Scientist: The target is a bacterial type II toxin-antitoxin system toxin of the RelE/ParE family.

Target sequence: MRYEVVITRSAERELKSLSVAVAQRIGDRLRALANGQHPGQARRLKGSANFRLRVGDYRVIYTVEDQSRRVTILAIGHRRDVYKDR

Starting antibody Fv, numbered sequentially along each chain: VH: EVQLVQSGAELKKPGESLKISCKASGYSLKHDKMVWVRQMPGEGLEWMGSINFGDSDTRYSLSFEGRVTFSVDKSTTTAYLQWSSLKVSDSAIYYCARLNILKVDENAFDPWGQGTLVTVSS VL: DIVMTQSPSSLSASVGDRVTITCRASQSIYYELNWYQQKPGKAPKVLIYAADKLQSGIPSRFSGSGSGSHFTLTISSLQPEDFATYYCQESYGNTPATFGQGTKVEIK

A model of the two together, with the target as the first chain:
Amino acid sequence: MRYEVVITRSAERELKSLSVAVAQRIGDRLRALANGQHPGQARRLKGSANFRLRVGDYRVIYTVEDQSRRVTILAIGHRRDVYKDR
Amino acid sequence: EVQLVQSGAELKKPGESLKISCKASGYSLKHDKMVWVRQMPGEGLEWMGSINFGDSDTRYSLSFEGRVTFSVDKSTTTAYLQWSSLKVSDSAIYYCARLNILKVDENAFDPWGQGTLVTVSS
Amino acid sequence: DIVMTQSPSSLSASVGDRVTITCRASQSIYYELNWYQQKPGKAPKVLIYAADKLQSGIPSRFSGSGSGSHFTLTISSLQPEDFATYYCQESYGNTPATFGQGTKVEIK
């Protein structure tokens, strides 16, 4: 039940821009996804094939491909930035 | 590529202080931990703890808390391990190793320093 | 604390033998298990990470398997340079890094 976690270049830049503590917490949650922890606990965004994971005030947007056992991290951002980009 | 170079062997007496170093060559280490590992003569590897280069957040194993101090100097990309008062039982090889906290799959210690032999004898 | 137990503590083998070393964790660590090789007078080096992923530059005769609390390192055809001590190490959670006690592989 292991998944490969792939991070897009844009999501990686976002992750690297965060404080060390926040980046580490997000990394720990990504490792949990890789371990197959929380399959089916992910919350699908309405009207989208994308999922959302909450880490404190931050959000991780990702896709899951079950056949290839791959998770792709599309975006990482503060919840305030998500609302501002609307 | 990151490379870790440790300070040279030490011969000390009980009660003396000691600070050994581990210098990282490379670019930014903001998201790296420096890990310290002890290996007593003829024995296995013992994790002593870690320190984040980015914010100096430090974790000690229960066996080493209060017995050693970790520190980092970001300007020289150097980590330090120090004792305020050495004991004969501190005689061992001490390794530093790197852990990248952003890597999801590759969460192993890589690379390792060459080790620092510390000998404490009266 | 997670206790890591390796088995056997030592073994003797001949060049060409298939060697298997096991590692047990006192609780589930999922796939967060690494294997290291250490030769006398040298720093350890990574062989396998994430239970079964081969580190770059490591020969394919090394393989890892397992998940949860039971893990195996296999050397499919032992070579002269493989006589060394092998350690498993858990990397689970925010206080990793307990090592197993080590397995010494010696020439028979």
């Amino acid at each position: 039940m292991r998944y490969e976690v792939v991070i897009t270049r844009s999501a990686e830049r976002e992750l690297k821009s965060l404080s060390v503590a926040v980046a580490q917490r997000i990394g720990d949650r990504l490792r949990a996804l890789a371990n197959g922890q929380h399959p089916g606990q992910a919350r699908r965004l309405k009207g989208s094939a994308n999922f959302r994971l909450r880490v404190g005030d931050y959000r991780v947007i990702y896709t899951v491909e079950d056949q290839s056992r791959r998770v792709t991290i599309l975006a990482i951002g503060h919840r305030r930035d998500v609302y501002k980009d609307r | 590529e990151v490379q870790l170079v440790q300070s040279g062997a030490e011969l000390k007496k009980p009660g003396e202080s000691l600070k050994i170093s581990c210098k990282a060559s490379g670019y930014s280490l903001k998201h790296d931990k420096m890990v310290w590992v002890r290996q007593m003569p003829g024995e296995g590897l013992e994790w002593m703890g870690s320190i984040n280069f980015g914010d100096s957040d430090t974790r000690y194993s229960l066996s080493f808390e209060g017995r050693v101090t970790f520190s980092v100097d970001k300007s020289t990309t150097t980590a330090y391990l120090q004792w305020s008062s050495l004991k004969v039982s501190d005689s061992a090889i001490y390794y530093c190793a790197r852990l990248n906290i952003l890597k999801v799959d590759e969460n192993a210690f890589d690379p390792w320093g060459q080790g620092t032999l510390v000998t404490v004898s009266s | 604390d997670i206790v890591m137990t390796q088995s056997p503590s030592s073994l003797s083998a001949s060049v060409g033998d298939r060697v298997t070393i096991t590692c047990r964790a006192s609780q589930s660590i999922y796939y967060e298990l690494n294997w290291y090789q250490q030769k006398p007078g040298k720093a350890p080096k990574v062989l396998i990470y994430a239970a079964d992923k081969l580190q770059s530059g490591i020969p394919s005769r090394f393989s890892g398997s397992g998940s949860g609390s039971h893990f195996t390192l296999t050397i499919s055809s032992l070579q002269p340079e493989d006589f060394a001590t092998y350690y498993c190490q858990e990397s689970y959670g925010n206080t990793p890094a307990t090592f197993g006690q080590g397995t010494k592989v010696e020439i028979k």

Colleague: All binding outcomes here are predictions, drawn from modelled structures of the complex rather than measurements.

Scientist: The first step changes H: asparagine 52 to leucine and L: tyrosine 31 to phenylalanine, with H: and L: marking the binder's heavy and light chains and target residues left unprefixed. Can that be regarded as beneficial?

Colleague: Yes, it is predicted to help, and this design becomes the incumbent. In CDR-H2, H:Asn52 only grazes Val20 and Gln24, whereas H:Leu52 rests against Val20, a plausible hydrophobic match. In CDR-L1, either ring at L:31 lies against Arg2. H:Lys33 gains a hydrogen bond to Gln24, while H:Lys30 loses one to the Leu18 backbone. Neither change can be credited alone.

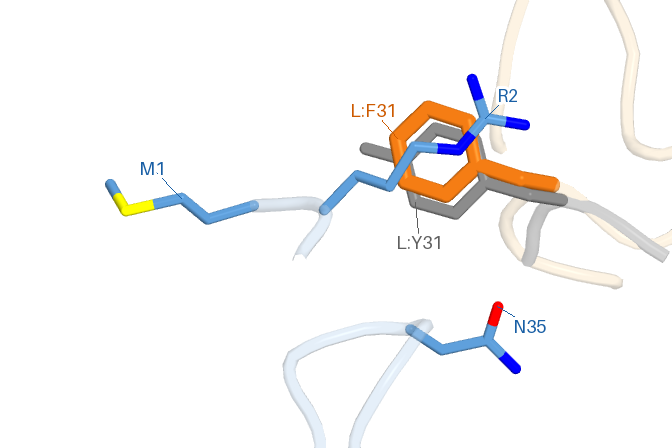
L: tyrosine 31 to phenylalanine, with the old side chain gray, the new one orange, and the target's Met1, Arg2 and Asn35 blue. Only one of the repeated predictions is pictured each time, with dashes for its possible hydrogen bonds; a bond that most other predictions lack is treated as absent in the text.

Scientist: How do H: isoleucine 101 to glutamine and L: tyrosine 30 to serine alter recognition of the target?

Colleague: Predicted recognition worsens sharply. In CDR-H3, H:Gln101 gives up isoleucine's packing on Gln24 and bonds to Arg31 through its own backbone. L:Tyr30 covers Asn35 and Gln37 and hydrogen-bonds to the latter, while serine offers just a bond to Asn35. The new polar contacts apparently cannot replace the lost packing.

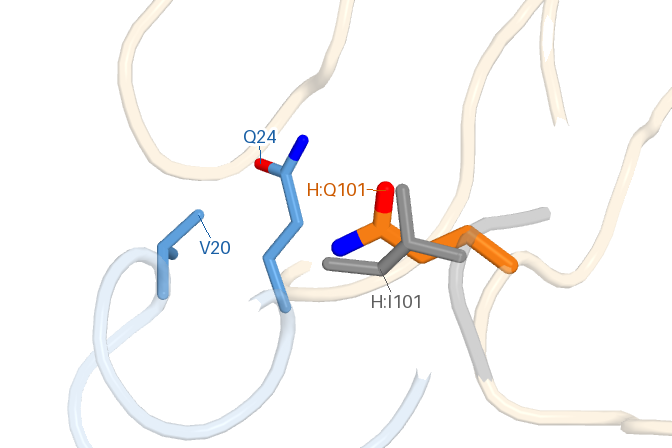
H: isoleucine 101 to glutamine, with the target's Val20 and Gln24.

Scientist: Is a variant with H: aspartate 55 to threonine and L: phenylalanine 31 to tyrosine worth pursuing?

Colleague: No, it is expected to bind worse. H:Thr55 touches Val20 as aspartate does, and L:Tyr31 adds packing and a hydrogen bond at Met1. However, Arg2 trades its links to L:Ala50 and L:Asp52 for a salt bridge with H:Asp105, and H:Lys33 loses its bond to Gln24. That rearrangement may be the cost.

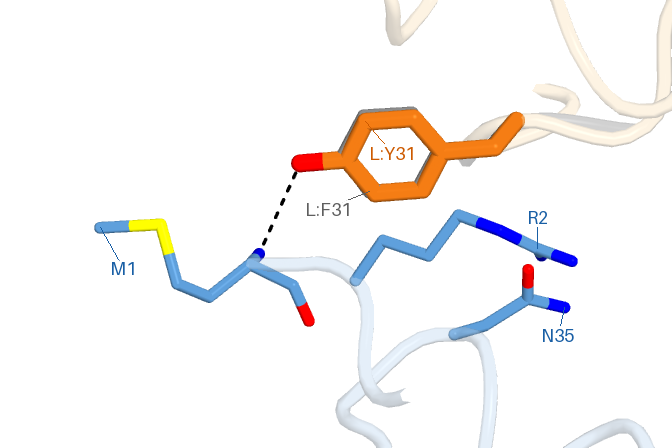
L: phenylalanine 31 to tyrosine, with the target's Met1, Arg2 and Asn35.

Scientist: How should H: aspartate 55 to leucine with L: phenylalanine 31 to leucine rank against the incumbent?

Colleague: Far below it in predicted binding. The original residues touch Val20 and Arg2 respectively, but this variant has no reliably placed complex, so its contacts cannot explain the drop.

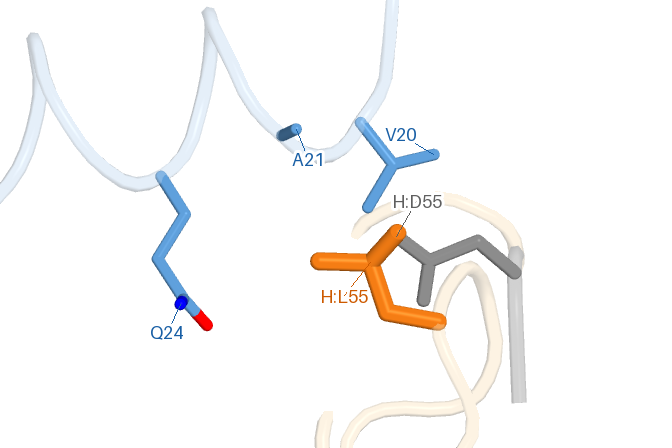
H: aspartate 55 to leucine, with the target's Val20, Ala21 and Gln24.

Scientist: We are deciding what to keep, so should H: asparagine 107 to lysine with L: tyrosine 30 to threonine bind worse?

Colleague: Yes, the prediction is worse. H:Asn107 in CDR-H3 only brushes Arg31, while lysine presses against it, bringing two positive charges together. L:Thr30 packs and hydrogen-bonds with Asn35 but no longer reaches Gln37. Either the repulsion or the shorter reach could be responsible.

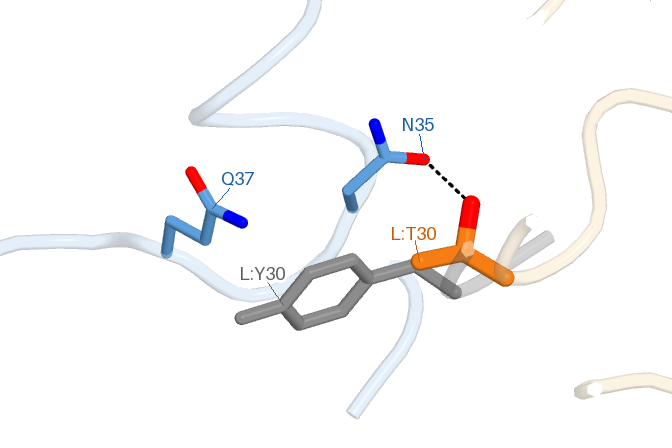
L: tyrosine 30 to threonine, with the target's Asn35 and Gln37.

Scientist: Will the target be bound less tightly after L: tyrosine 30 to phenylalanine and L: phenylalanine 31 to leucine?

Colleague: Yes, much less tightly, by prediction. Phenylalanine lacks tyrosine's hydrogen-bonding hydroxyl, and leucine removes the ring beside Arg2. The binder's placement is too uncertain to show which matters.

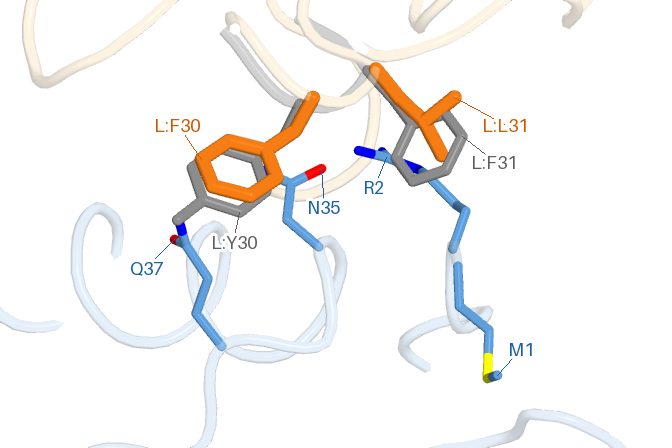
L: tyrosine 30 to phenylalanine and L: phenylalanine 31 to leucine, with the target's Met1, Arg2, Asn35 and Gln37.

Scientist: Can H: glycine 54 to threonine with L: phenylalanine 31 to tryptophan be considered beneficial?

Colleague: No, the pair is predicted to be detrimental. H:Thr54 packs against Val20, which glycine hardly reaches, but neighbouring H:Asp55 loses that contact. L:Trp31 spreads beyond Arg2 to Met1 and Asn35. The added contacts don't explain the decline, though replacing a flexible glycine might strain CDR-H2.

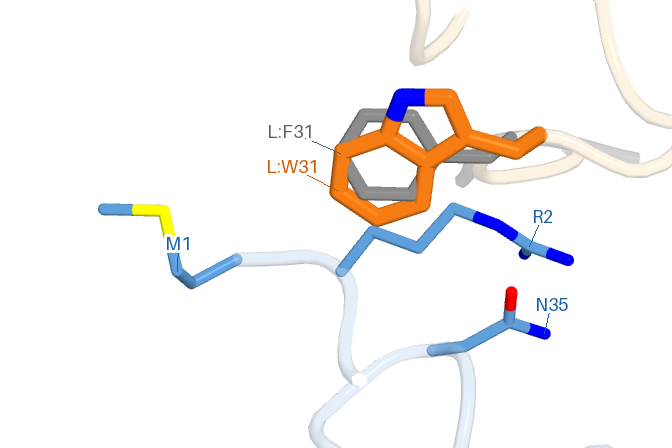
L: phenylalanine 31 to tryptophan, with the target's Met1, Arg2 and Asn35.

Scientist: What do H: lysine 103 to aspartate and L: asparagine 94 to histidine do to recognition?

Colleague: It becomes far worse in the model. In CDR-L3, L:Asn94 merely skims Asp28, whereas histidine hydrogen-bonds to it and packs against both it and Gln24. But the backbone bond from H:103 to Arg31 disappears, as does that from L:Ala50 to Arg2. Aspartate might seem a natural partner for Arg31, yet it scarcely touches it.

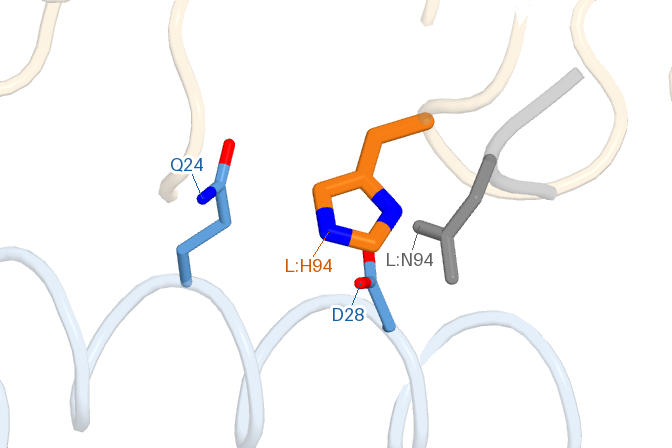
L: asparagine 94 to histidine, with the target's Gln24 and Asp28.

Scientist: Is H: leucine 52 to proline with H: isoleucine 101 to phenylalanine worth taking further?

Colleague: No, predicted binding is much worse. H:Phe101 keeps Gln24, reaches Val20 and adds a backbone bond to Arg31. However, H:Pro52 loses leucine's hold on Val20, H:Lys33 lets go of Gln24, and H:Leu102 shifts from Lys16 to Ala23. Proline may distort its loop, or the larger ring may displace its neighbours.

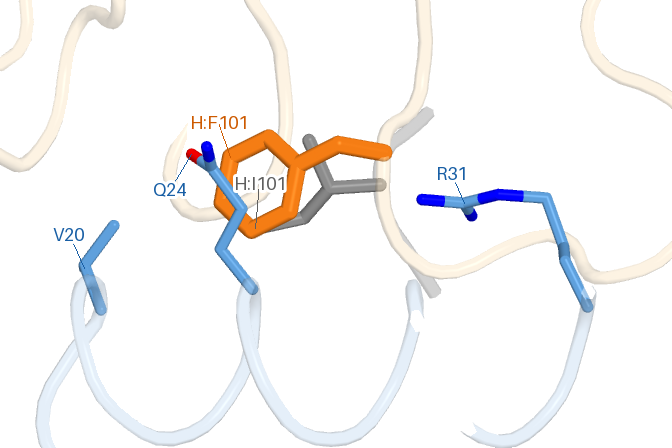
H: isoleucine 101 to phenylalanine, with the target's Val20, Gln24 and Arg31.

Scientist: Where does H: glycine 54 to alanine with L: phenylalanine 31 to leucine rank?

Colleague: Far below the incumbent, as computed. A methyl group is added near Val20 and the ring against Arg2 is removed, but no dependable arrangement emerges to inspect. L:Leu31 is becoming a recurring suspect.

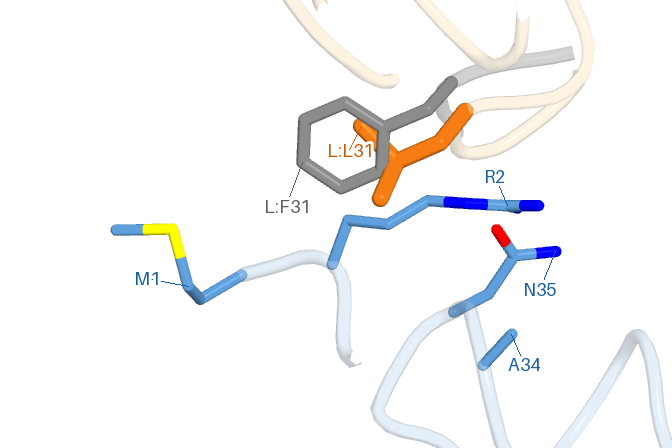
L: phenylalanine 31 to leucine, with the target's Met1, Arg2, Ala34 and Asn35.

Scientist: Before we keep or drop it, should a variant with L: tyrosine 30 to asparagine and L: phenylalanine 31 to leucine bind worse?

Colleague: Yes, far worse, according to the prediction. Both rings, which cover Asn35, Gln37 and Arg2, are gone, and the model again cannot place the binder with confidence. Flat aromatic faces can stack on arginine and amide groups, which may be what these replacements lack.

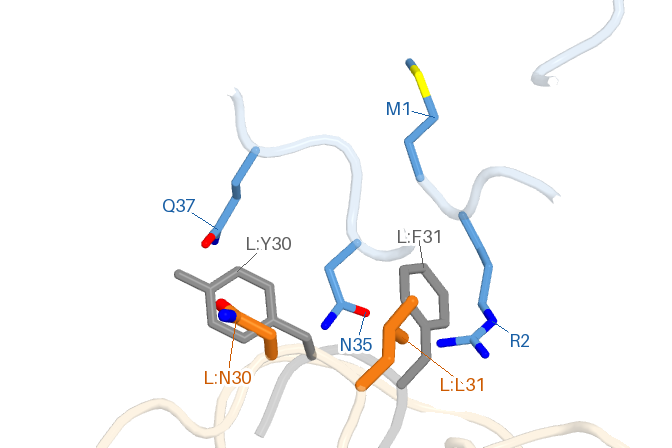
L: tyrosine 30 to asparagine and L: phenylalanine 31 to leucine, with the target's Met1, Arg2, Asn35 and Gln37.

Scientist: Does the grip loosen after L: tyrosine 30 to arginine and L: alanine 50 to valine?

Colleague: Yes, it is expected to loosen greatly. L:Arg30 keeps Asn35 but loses Gln37. In CDR-L2, L:Val50 packs against Arg2 in place of alanine's backbone bond, and the salt bridge from L:Asp52 disappears. Length alone seems not to replace tyrosine, and valine may crowd Arg2.

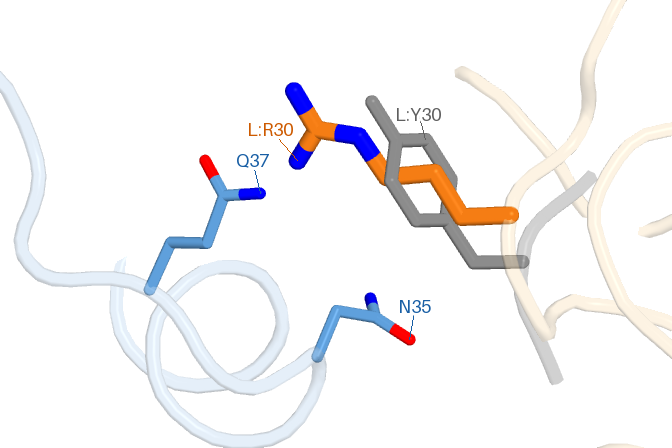
L: tyrosine 30 to arginine, with the target's Asn35 and Gln37.

Scientist: Do H: aspartate 55 to phenylalanine and L: tyrosine 30 to leucine benefit engagement?

Colleague: No, they are predicted to be very detrimental. They put a bulky ring near Val20 and a purely hydrophobic side chain by the amides of Asn35 and Gln37. With no trustworthy complex, the cause stays open.

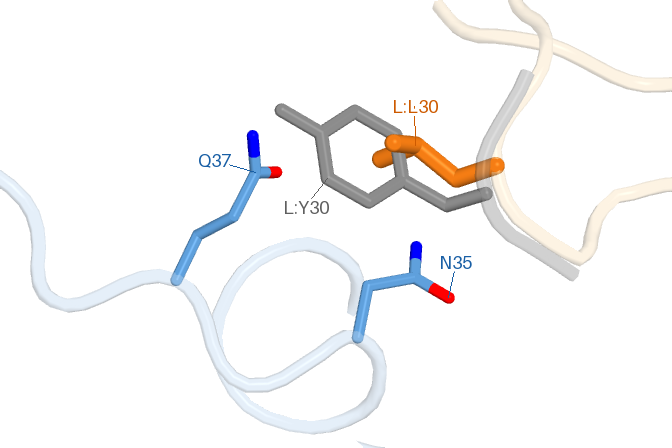
L: tyrosine 30 to leucine, with the target's Asn35 and Gln37.

Scientist: How is recognition altered by H: histidine 31 to phenylalanine and H: aspartate 105 to asparagine?

Colleague: Predicted recognition improves, and this becomes the incumbent. In CDR-H1, H:His31 packs only on Lys16, while phenylalanine also covers the hydrophobic Val20 and Ala23. In CDR-H3, H:Asp105 has no lasting contact, but asparagine packs on Val5, hydrogen-bonds to its backbone and uses its own backbone to bond with Arg2. Unlike aspartate, its amide can donate a hydrogen bond, which may suit that strand.

H:Val104 also gains Gly27, and L:Phe31 gains Met1. Arg2 loses its bonds to L:Ala50 and L:Asp52, so those appear dispensable here. The two changes cannot be judged separately.

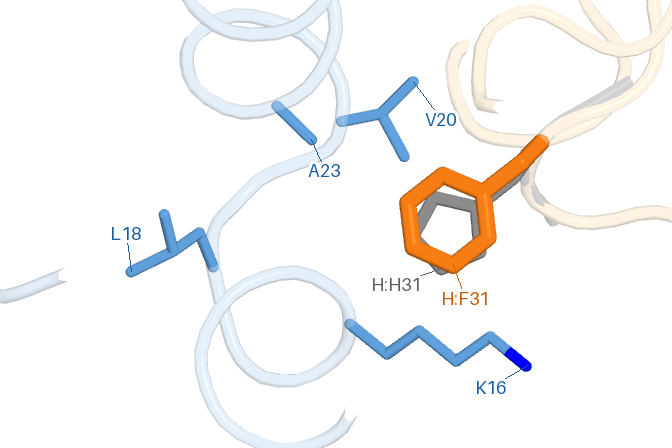
H: histidine 31 to phenylalanine, with the target's Lys16, Leu18, Val20 and Ala23.

Scientist: Is H: serine 28 to asparagine with H: glutamate 106 to lysine worth pursuing?

Colleague: Not for binding, which is predicted to stay about the same, so the incumbent stands. Neither position, in CDR-H1 and CDR-H3 respectively, steadily touches the target before or after, which probably explains why even a charge reversal is tolerated. H:Lys30 regains its bond to Leu18 and L:Asp52 its salt bridge to Arg2, without evident benefit.

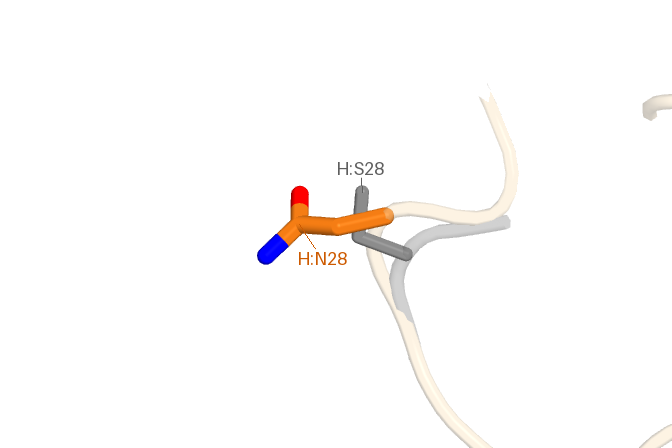
H: serine 28 to asparagine, with no target residue near enough to draw.

Scientist: How would you rank H: phenylalanine 31 to isoleucine with H: aspartate 55 to tyrosine?

Colleague: Far below the incumbent in expected binding. The ring spanning Lys16, Val20 and Ala23 is removed, and a large one is added by Val20. The modelled complex is too unsettled to tell lost coverage from crowding.

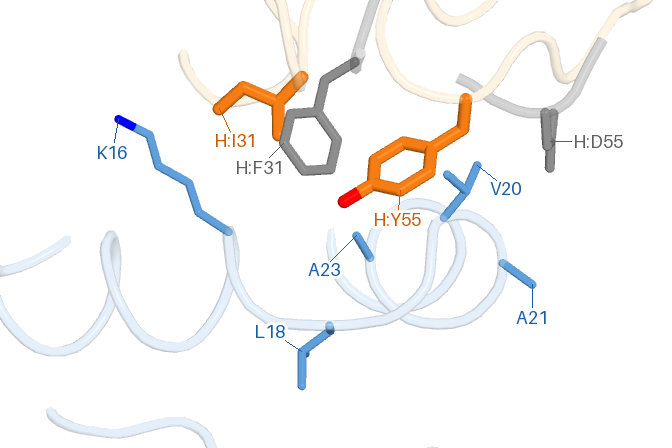
H: phenylalanine 31 to isoleucine and H: aspartate 55 to tyrosine, with the target's Lys16, Leu18, Val20, Ala21 and Ala23.

Scientist: In choosing what to keep, should we expect worse binding from H: aspartate 57 to asparagine with L: phenylalanine 31 to tyrosine?

Colleague: No, it is predicted to be about level, and the incumbent stays. H:57 in CDR-H2 goes from grazing Gln24 to no stable contact. L:Tyr31 keeps the packing on Met1, Arg2 and Asn35 and adds a bond to the Met1 backbone. Either ring seems acceptable, hinting that H:Leu52 drives the first step's gain and H:Thr55 the third step's loss, although the backgrounds differ.

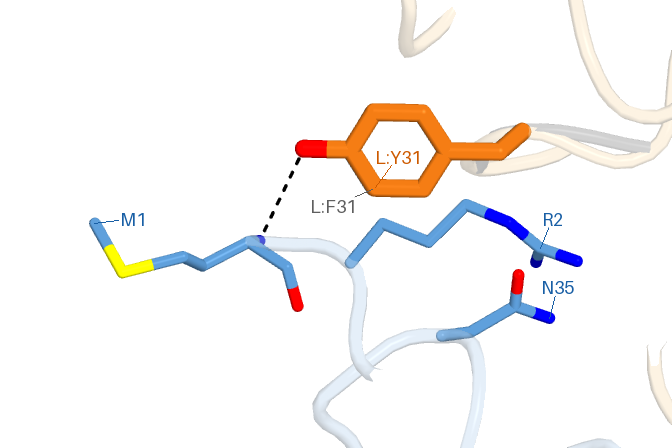
L: phenylalanine 31 to tyrosine, with the target's Met1, Arg2 and Asn35.

Scientist: Which design is best overall?

Colleague: The one carrying H:Phe31, H:Leu52, H:Asn105 and L:Phe31. It is predicted to bind far better than the start, with a confidently modelled interface.

Final sequence: VH: EVQLVQSGAELKKPGESLKISCKASGYSLKFDKMVWVRQMPGEGLEWMGSILFGDSDTRYSLSFEGRVTFSVDKSTTTAYLQWSSLKVSDSAIYYCARLNILKVNENAFDPWGQGTLVTVSS VL: DIVMTQSPSSLSASVGDRVTITCRASQSIYFELNWYQQKPGKAPKVLIYAADKLQSGIPSRFSGSGSGSHFTLTISSLQPEDFATYYCQESYGNTPATFGQGTKVEIK

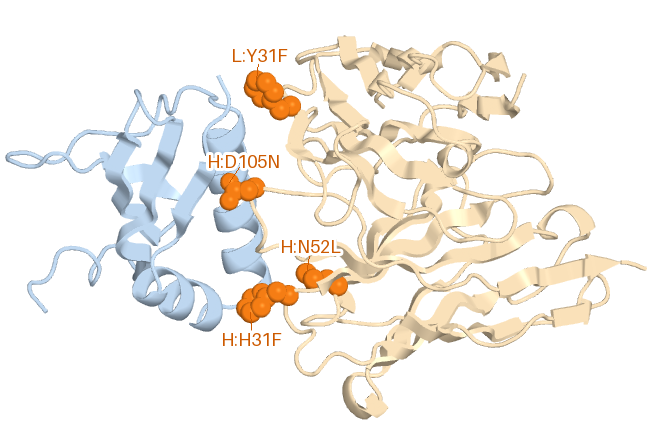
The whole final complex, with the target pale blue, the binder pale orange, and side chains that differ from the start as orange spheres.

Scientist: What does this target want from a binder?

Colleague: The predictions favor hydrophobic cover along its helical face: phenylalanine at H:31 over Lys16, Val20 and Ala23, leucine at H:52 against Val20, and H:Ile101, H:Leu102 and H:Val104 on the surface running from Leu15 to Arg31. They favor hydrogen-bonding partners alongside, with H:Asn105 at Arg2 and Val5, H:Lys33 at Gln24 and L:Glu32 at Asn35. On the light chain, they favor tyrosine at L:30 across Asn35 and Gln37, and phenylalanine or tyrosine at L:31 against Met1 and Arg2.

They disfavor leucine at L:31, proline at H:52, lysine at H:107 beside Arg31, and every replacement tried for L:Tyr30, H:Gly54, H:Asp55 and H:Ile101. Each of these comes paired with another change, so the repeated patterns at L:30, L:31 and H:55 are the firmest warnings.